The target is the Aste57867_9204 protein from Oomycota.

Target sequence: MTSATTRTQVLSLYRQIYRVAGHMPSKDRKDFVRRRLRSEYEKYRHESNHERLEFLIKVADTQLDTLQIQTQHFSSVFSNPDYHRV

Starting binder: SEQLILEIVGKKNGYTPELLTEVIEIVAMKARKFNLSESQLEEATRMVFVNSMFMSFDDALLMFQFIKKRLQ

All structures and binding outcomes here are computed predictions, not measurements.

## Trial 1: V48L

Val48, in binder helix 3, rests against target Thr66. With V48L, binding is expected to stay level with the starting design, which remains the baseline. Leucine also reaches target Gln63, but binder Met47 loses its backbone hydrogen bond to that residue, perhaps cancelling any gain.

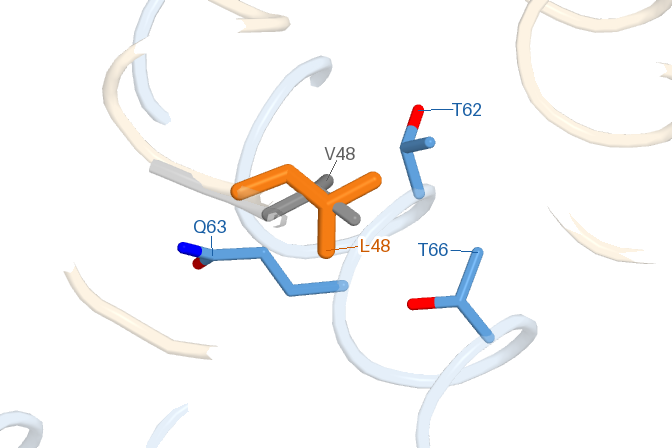
V48L beside target Thr62, Gln63 and Thr66, with the old side chain gray, the new one orange and target residues blue. Here and below, any dashes link polar atoms that lie close in one sampled model; a bond that most other predictions lack is treated as absent in the text.

## Trial 2: Q40H

Gln40, in binder helix 3, lies against target Phe55. Q40H conserves the predicted affinity and is not kept. Histidine meets the same ring, apparently serving as well as glutamine.

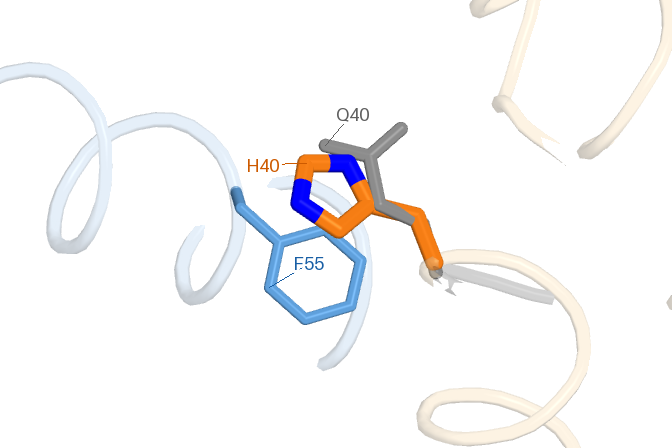
Q40H beside target Phe55.

## Trial 3: G14M

Binder loop residue Gly14 only grazes target Phe74. G14M is predicted to be a wash, so glycine stays. Methionine makes a backbone hydrogen bond to target His73, possibly offset by the loss of the bond between binder Ser52 and target Gln63.

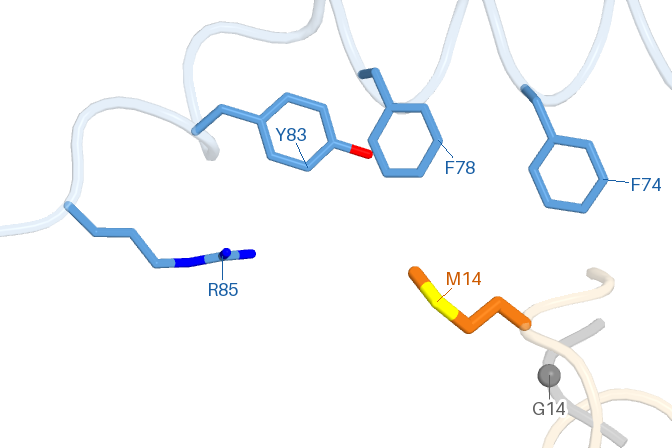
G14M with target Phe74, Phe78, Tyr83 and Arg85.

## Trial 4: Y15F+E22D+E43V

Binder loop residue Tyr15 lies against target Arg29 and Phe74, hydrogen-bonding to the arginine. Binder Glu22, in helix 2, touches target Ile69, while binder Glu43, in helix 3, contacts target Phe55 and forms a salt bridge with target Arg52. With all three mutations in place, the modelled binder plausibly binds better and becomes the baseline.

Phe15 keeps both neighbours without the hydrogen bond, Asp22 scarcely reaches Ile69, and Val43 retains only Phe55. Binder Met47 and Val48 gain contact with target Glu40 and Gln63, respectively. Less polar side chains may suit the target's two phenylalanines, but this trial cannot apportion credit.

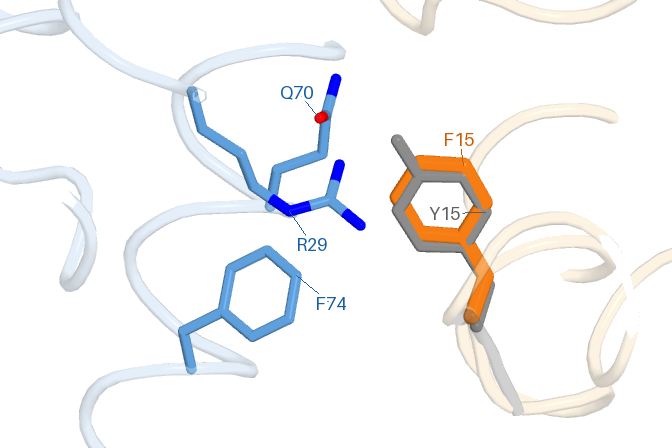
Y15F with target Arg29, Gln70 and Phe74.

## Trial 5: M53L

Met53 ends binder helix 3 and leans on target Gln70. When M53L is modelled, the complex is destabilized, so methionine stays. Leucine still touches Gln70, and the contacts do not explain the loss.

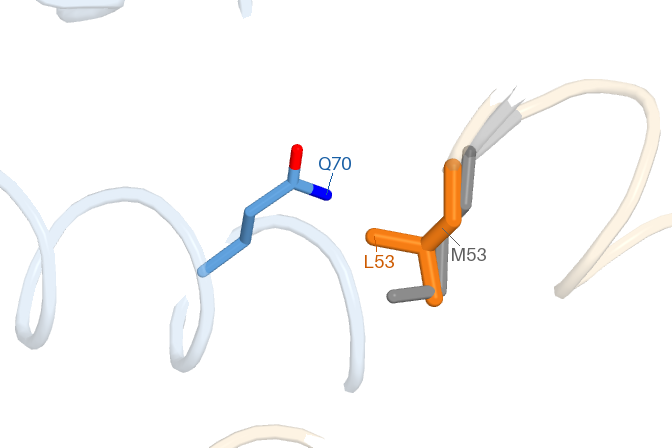
M53L beside target Gln70.

## Trial 6: S52Q

Ser52, in binder helix 3, hydrogen-bonds to target Gln63. With S52Q, binding is expected to increase, and the mutation joins the baseline.

Glutamine hydrogen-bonds to target Thr66, Gln70 and the backbone of Gln63, and lies against target Leu67. Binder Asp22 settles onto target Ile69, while the contacts that Met47 and Val48 gained in trial 4 lapse. The likely advantage is a longer side chain whose amide can both donate and accept hydrogen bonds along this polar stretch of helix.

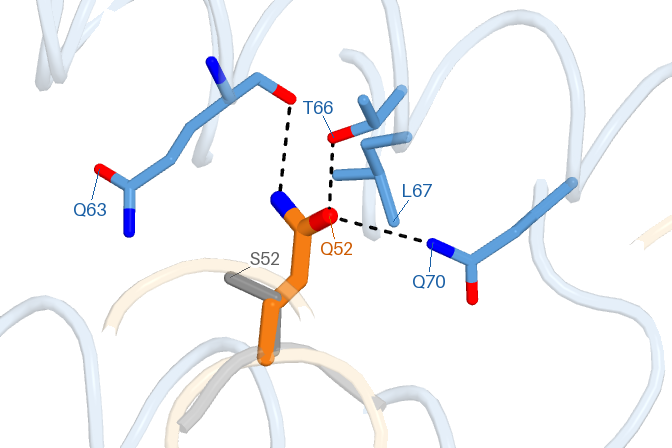
S52Q with target Gln63, Thr66, Leu67 and Gln70.

## Trial 7: N13Q

Asn13, in binder helix 1, makes a backbone hydrogen bond to target Arg29. N13Q leaves the predicted affinity unchanged and is set aside. The bond persists, presumably because it does not depend on side-chain length.

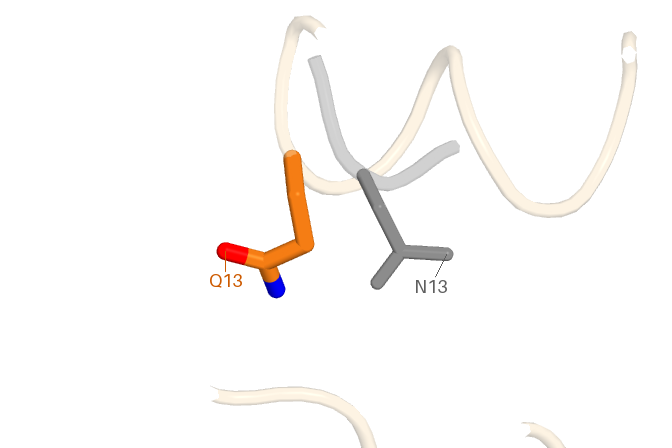
N13Q, with no target residue near enough to draw.

## Trial 8: A44I+N51K+Q52L

In binder helix 3, Ala44 brushes target Phe55 and Val59, Asn51 hydrogen-bonds to target Glu40, and Gln52 bonds to target Gln63, Thr66 and Gln70. The prediction for the combination is probable impairment, and the baseline stands.

Ile44 fits against target Phe55, Lys58, Val59 and Thr62. Lys51 gains a salt bridge with Glu40 and a backbone bond to target Arg36, but approaches the like-charged target Lys43. Leu52 touches Gln63 and Thr66 without hydrogen bonding. The lost bonds or the repulsion may outweigh the added packing, though neither is isolated.

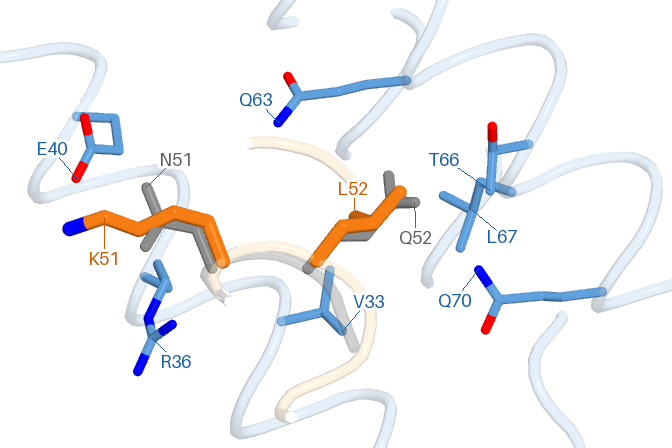
Q52L and N51K with target residues including Arg36, Glu40, Gln63, Thr66 and Gln70.

## Trial 9: F54G

Phe54, in the binder loop after helix 3, rests on target Phe32. With F54G in place, the modelled binder plausibly binds better, and this becomes the baseline.

Glycine hardly reaches Phe32, but binder Val50 and Asn51 gain backbone hydrogen bonds to target Arg36, and binder Leu19 meets target Phe74. Removing the ring, or freeing the backbone, may let the end of the helix seat more favorably.

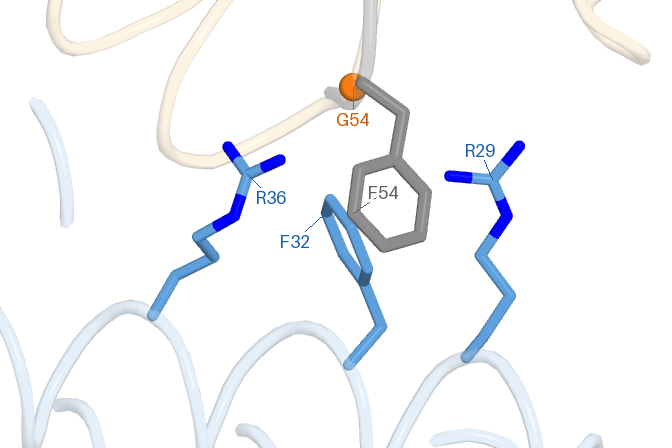
F54G with target Arg29, Phe32 and Arg36.

## Trial 10: V43E

Binder Val43 contacts target Phe55. When the return to glutamate is modelled, the complex is about as stable, so valine stays. Glu43 keeps Phe55 and restores the salt bridge with target Arg52. That pairing may only repay the cost of drawing the charges partly out of water.

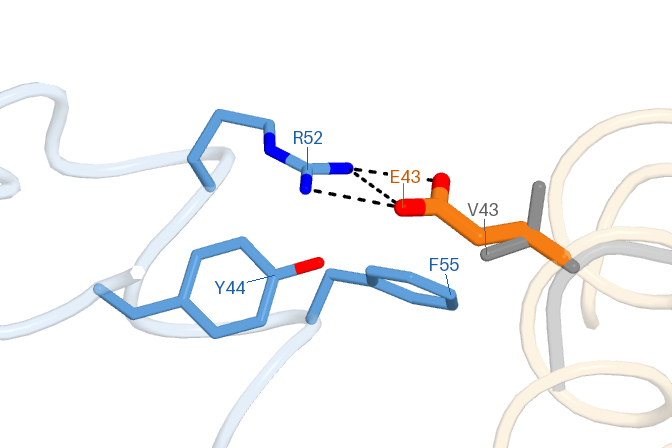
V43E with target Tyr44, Arg52 and Phe55.

## Trial 11: K33R

Lys33, in binder helix 2, makes marginal contact with target Asp61. With K33R, binding is expected to stay level, and the mutation is dropped. Arginine finds no lasting partner, suggesting that this position is peripheral.

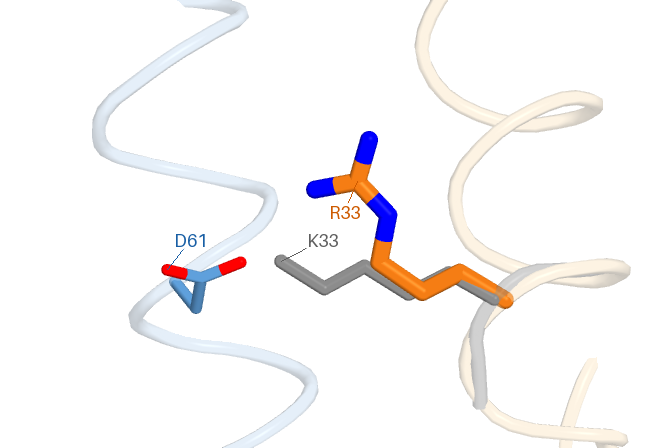
K33R near target Asp61.

## Trial 12: N51I

Binder Asn51 hydrogen-bonds to target Glu40 and, through its backbone, to target Arg36. N51I compromises the predicted affinity and is rejected.

Isoleucine keeps the backbone bond and touches both residues, but cannot hydrogen-bond to Glu40 with its side chain. Neighbouring binder Gln52 loses its hold on target Gln63. A bulky nonpolar group may sit poorly beside the two charges and disturb that neighbour.

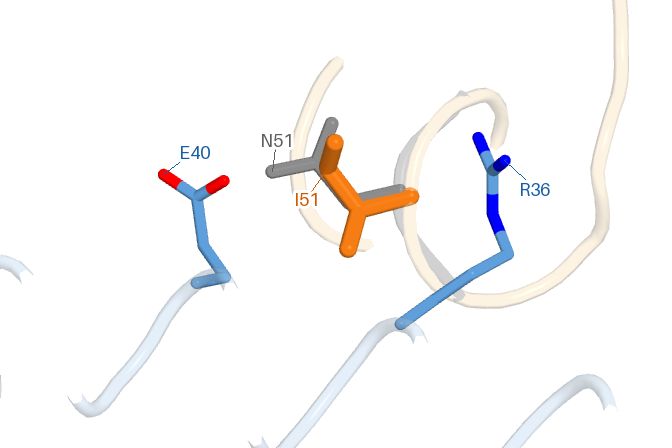
N51I with target Arg36 and Glu40.

## Trial 13: N51T

The same binder Asn51, bonded to target Arg36 and Glu40, now becomes threonine. The prediction is a probable wash, and asparagine stays. Threonine rests against Glu40 with neither hydrogen bond, so modest size and polarity may matter more here than those particular bonds.

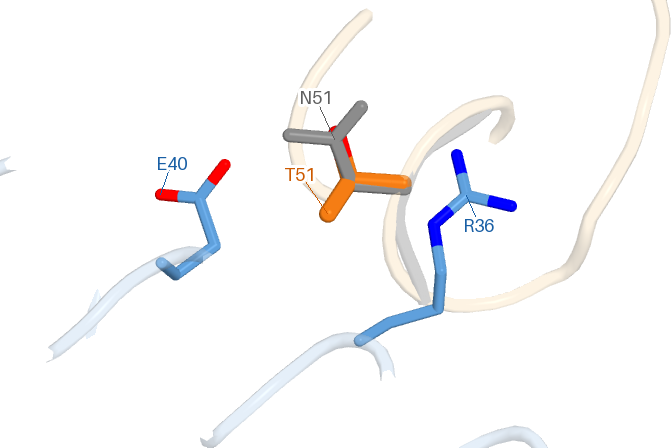
N51T with target Arg36 and Glu40.

## Trial 14: V27S

Val27, in binder helix 2, skims target Thr62 and Thr66. With V27S in place, the modelled binder plausibly binds about the same, and the baseline holds. Serine's contact is equally faint, so neither side chain appears to contribute much to the interface.

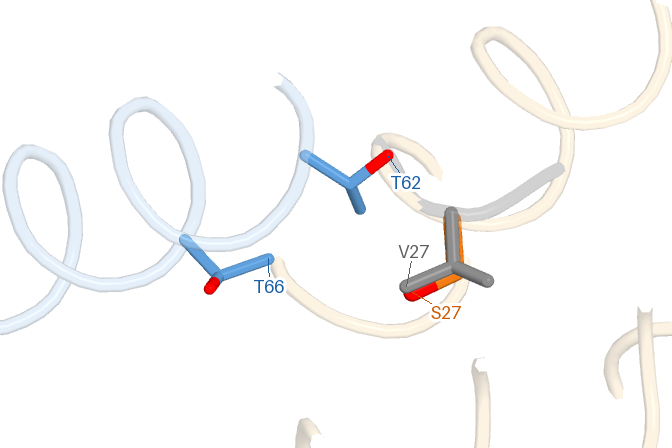
V27S near target Thr62 and Thr66.

## Trial 15: G54L

Binder Gly54 has little contact with target Phe32. When G54L is modelled, the complex is destabilized, so glycine stays.

Leucine restores packing against Phe32, but the binder loses the backbone bonds from Val50 and Asn51 to target Arg36, along with Leu19's contact with target Phe74. This mirrors trial 9 and supports the inference that bulk here obstructs better contacts elsewhere.

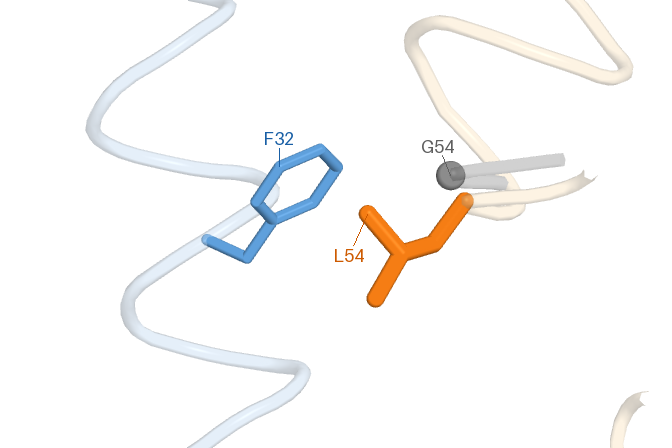
G54L beside target Phe32.

## Trial 16: I8E+D22E+V43E

Ile8, in binder helix 1, has no persistent target contact. Binder Asp22 now touches target Ile69 and hydrogen-bonds to target His73, while binder Val43 meets target Phe55. With all three mutations, binding is expected to stay level, and none is kept.

Glu8 finds no steady partner, Glu22 keeps only Ile69, and Glu43 regains target Arg52. Undoing two of trial 4's mutations at no apparent cost points to Y15F as the likely source of that gain, although the surrounding sequence now differs.

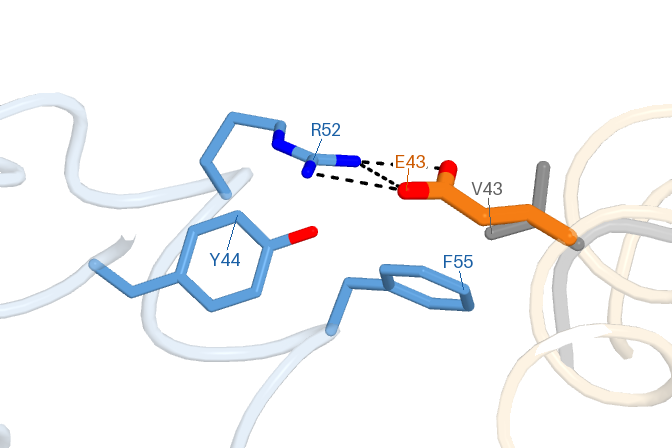
V43E with target Tyr44, Arg52 and Phe55.

## Trial 17: D22E

Binder Asp22, which contacts target Ile69 and His73, is now changed alone. D22E conserves the predicted affinity, and aspartate stays. Glutamate keeps Ile69 but loses the hydrogen bond to His73, which therefore seems dispensable.

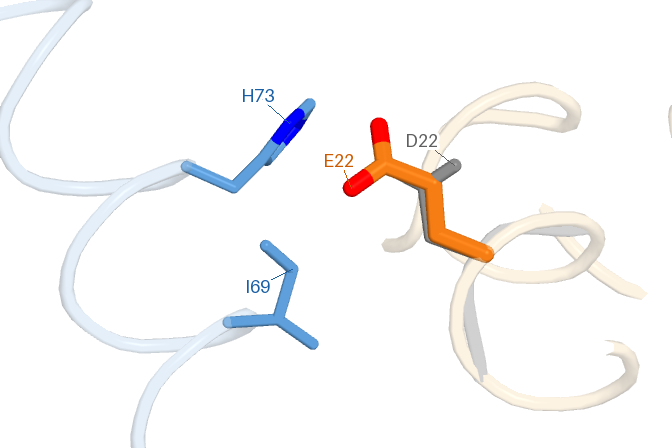
D22E with target Ile69 and His73.

## Trial 18: K30S+Q40V+Q52W

Lys30, in binder helix 2, forms salt bridges with target Asp61 and Asp65. Binder Gln40 touches target Phe55, and binder Gln52 bonds to target Gln63, Thr66 and Gln70. The prediction for the combination is severe impairment, and it is rejected.

The variant cannot be placed reliably on the target, so its contacts are unknown. Serine removes the charge facing two aspartates, and tryptophan may be too large for glutamine's polar site, but no single mutation can be blamed.

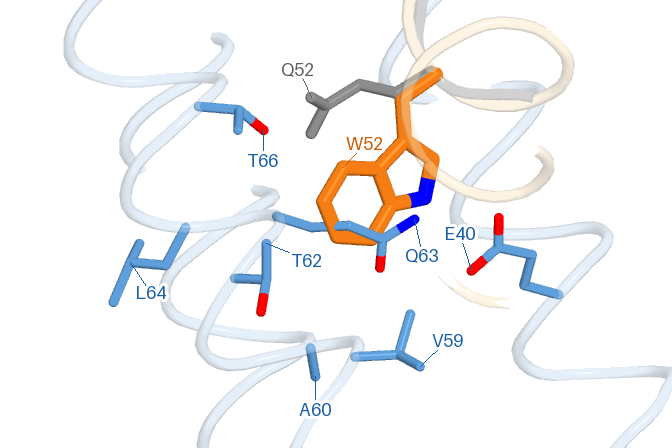
Q52W, laid onto the baseline's pose, with target residues including Glu40, Val59, Thr62, Gln63 and Thr66.

## Final design

The best design is the trial 9 variant, carrying Y15F+E22D+E43V+S52Q+F54G. Its predicted binding is far better than the starting design's, and its interface is modelled with confidence.

Final binder: SEQLILEIVGKKNGFTPELLTDVIEIVAMKARKFNLSESQLEVATRMVFVNQMGMSFDDALLMFQFIKKRLQ

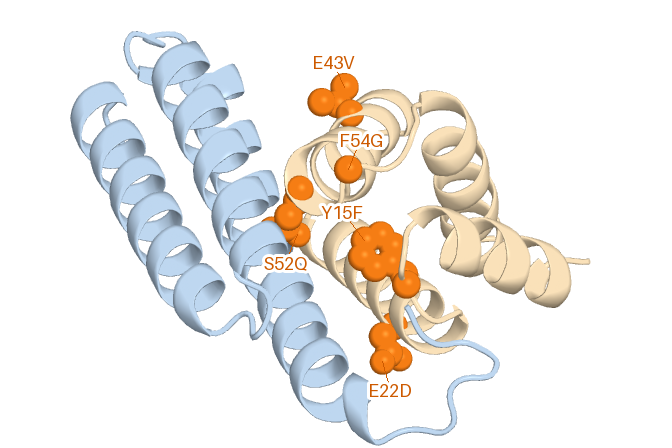
The final complex, with the target pale blue, the binder pale orange and side chains that differ from the start as orange spheres.

## What the target wants

The predictions favor glutamine at binder position 52, long enough to hydrogen-bond with target Gln63, Thr66 and Gln70. They favor glycine at 54, which appears to let the nearby backbone engage target Arg36. Binder position 51 suits a small polar residue, asparagine or threonine, and 53 prefers methionine to leucine. Phenylalanine at 15, against target Arg29 and Phe74, has indirect support.

Binder helix 2 supplies much of the remaining interface. Leu19, Val23 and Ile26 lay nonpolar side chains along the target helix around Thr66 and Ile69, and Lys30 pairs with target Asp61 and Asp65, though none of these four is tested alone. Binder positions 13, 14, 22, 27, 33, 40, 43 and 48 tolerate the single mutations tried.

The predictions disfavor bulk at binder position 54 and isoleucine at 51. They also disfavor both combinations that make 52 hydrophobic, especially the one that also removes Lys30.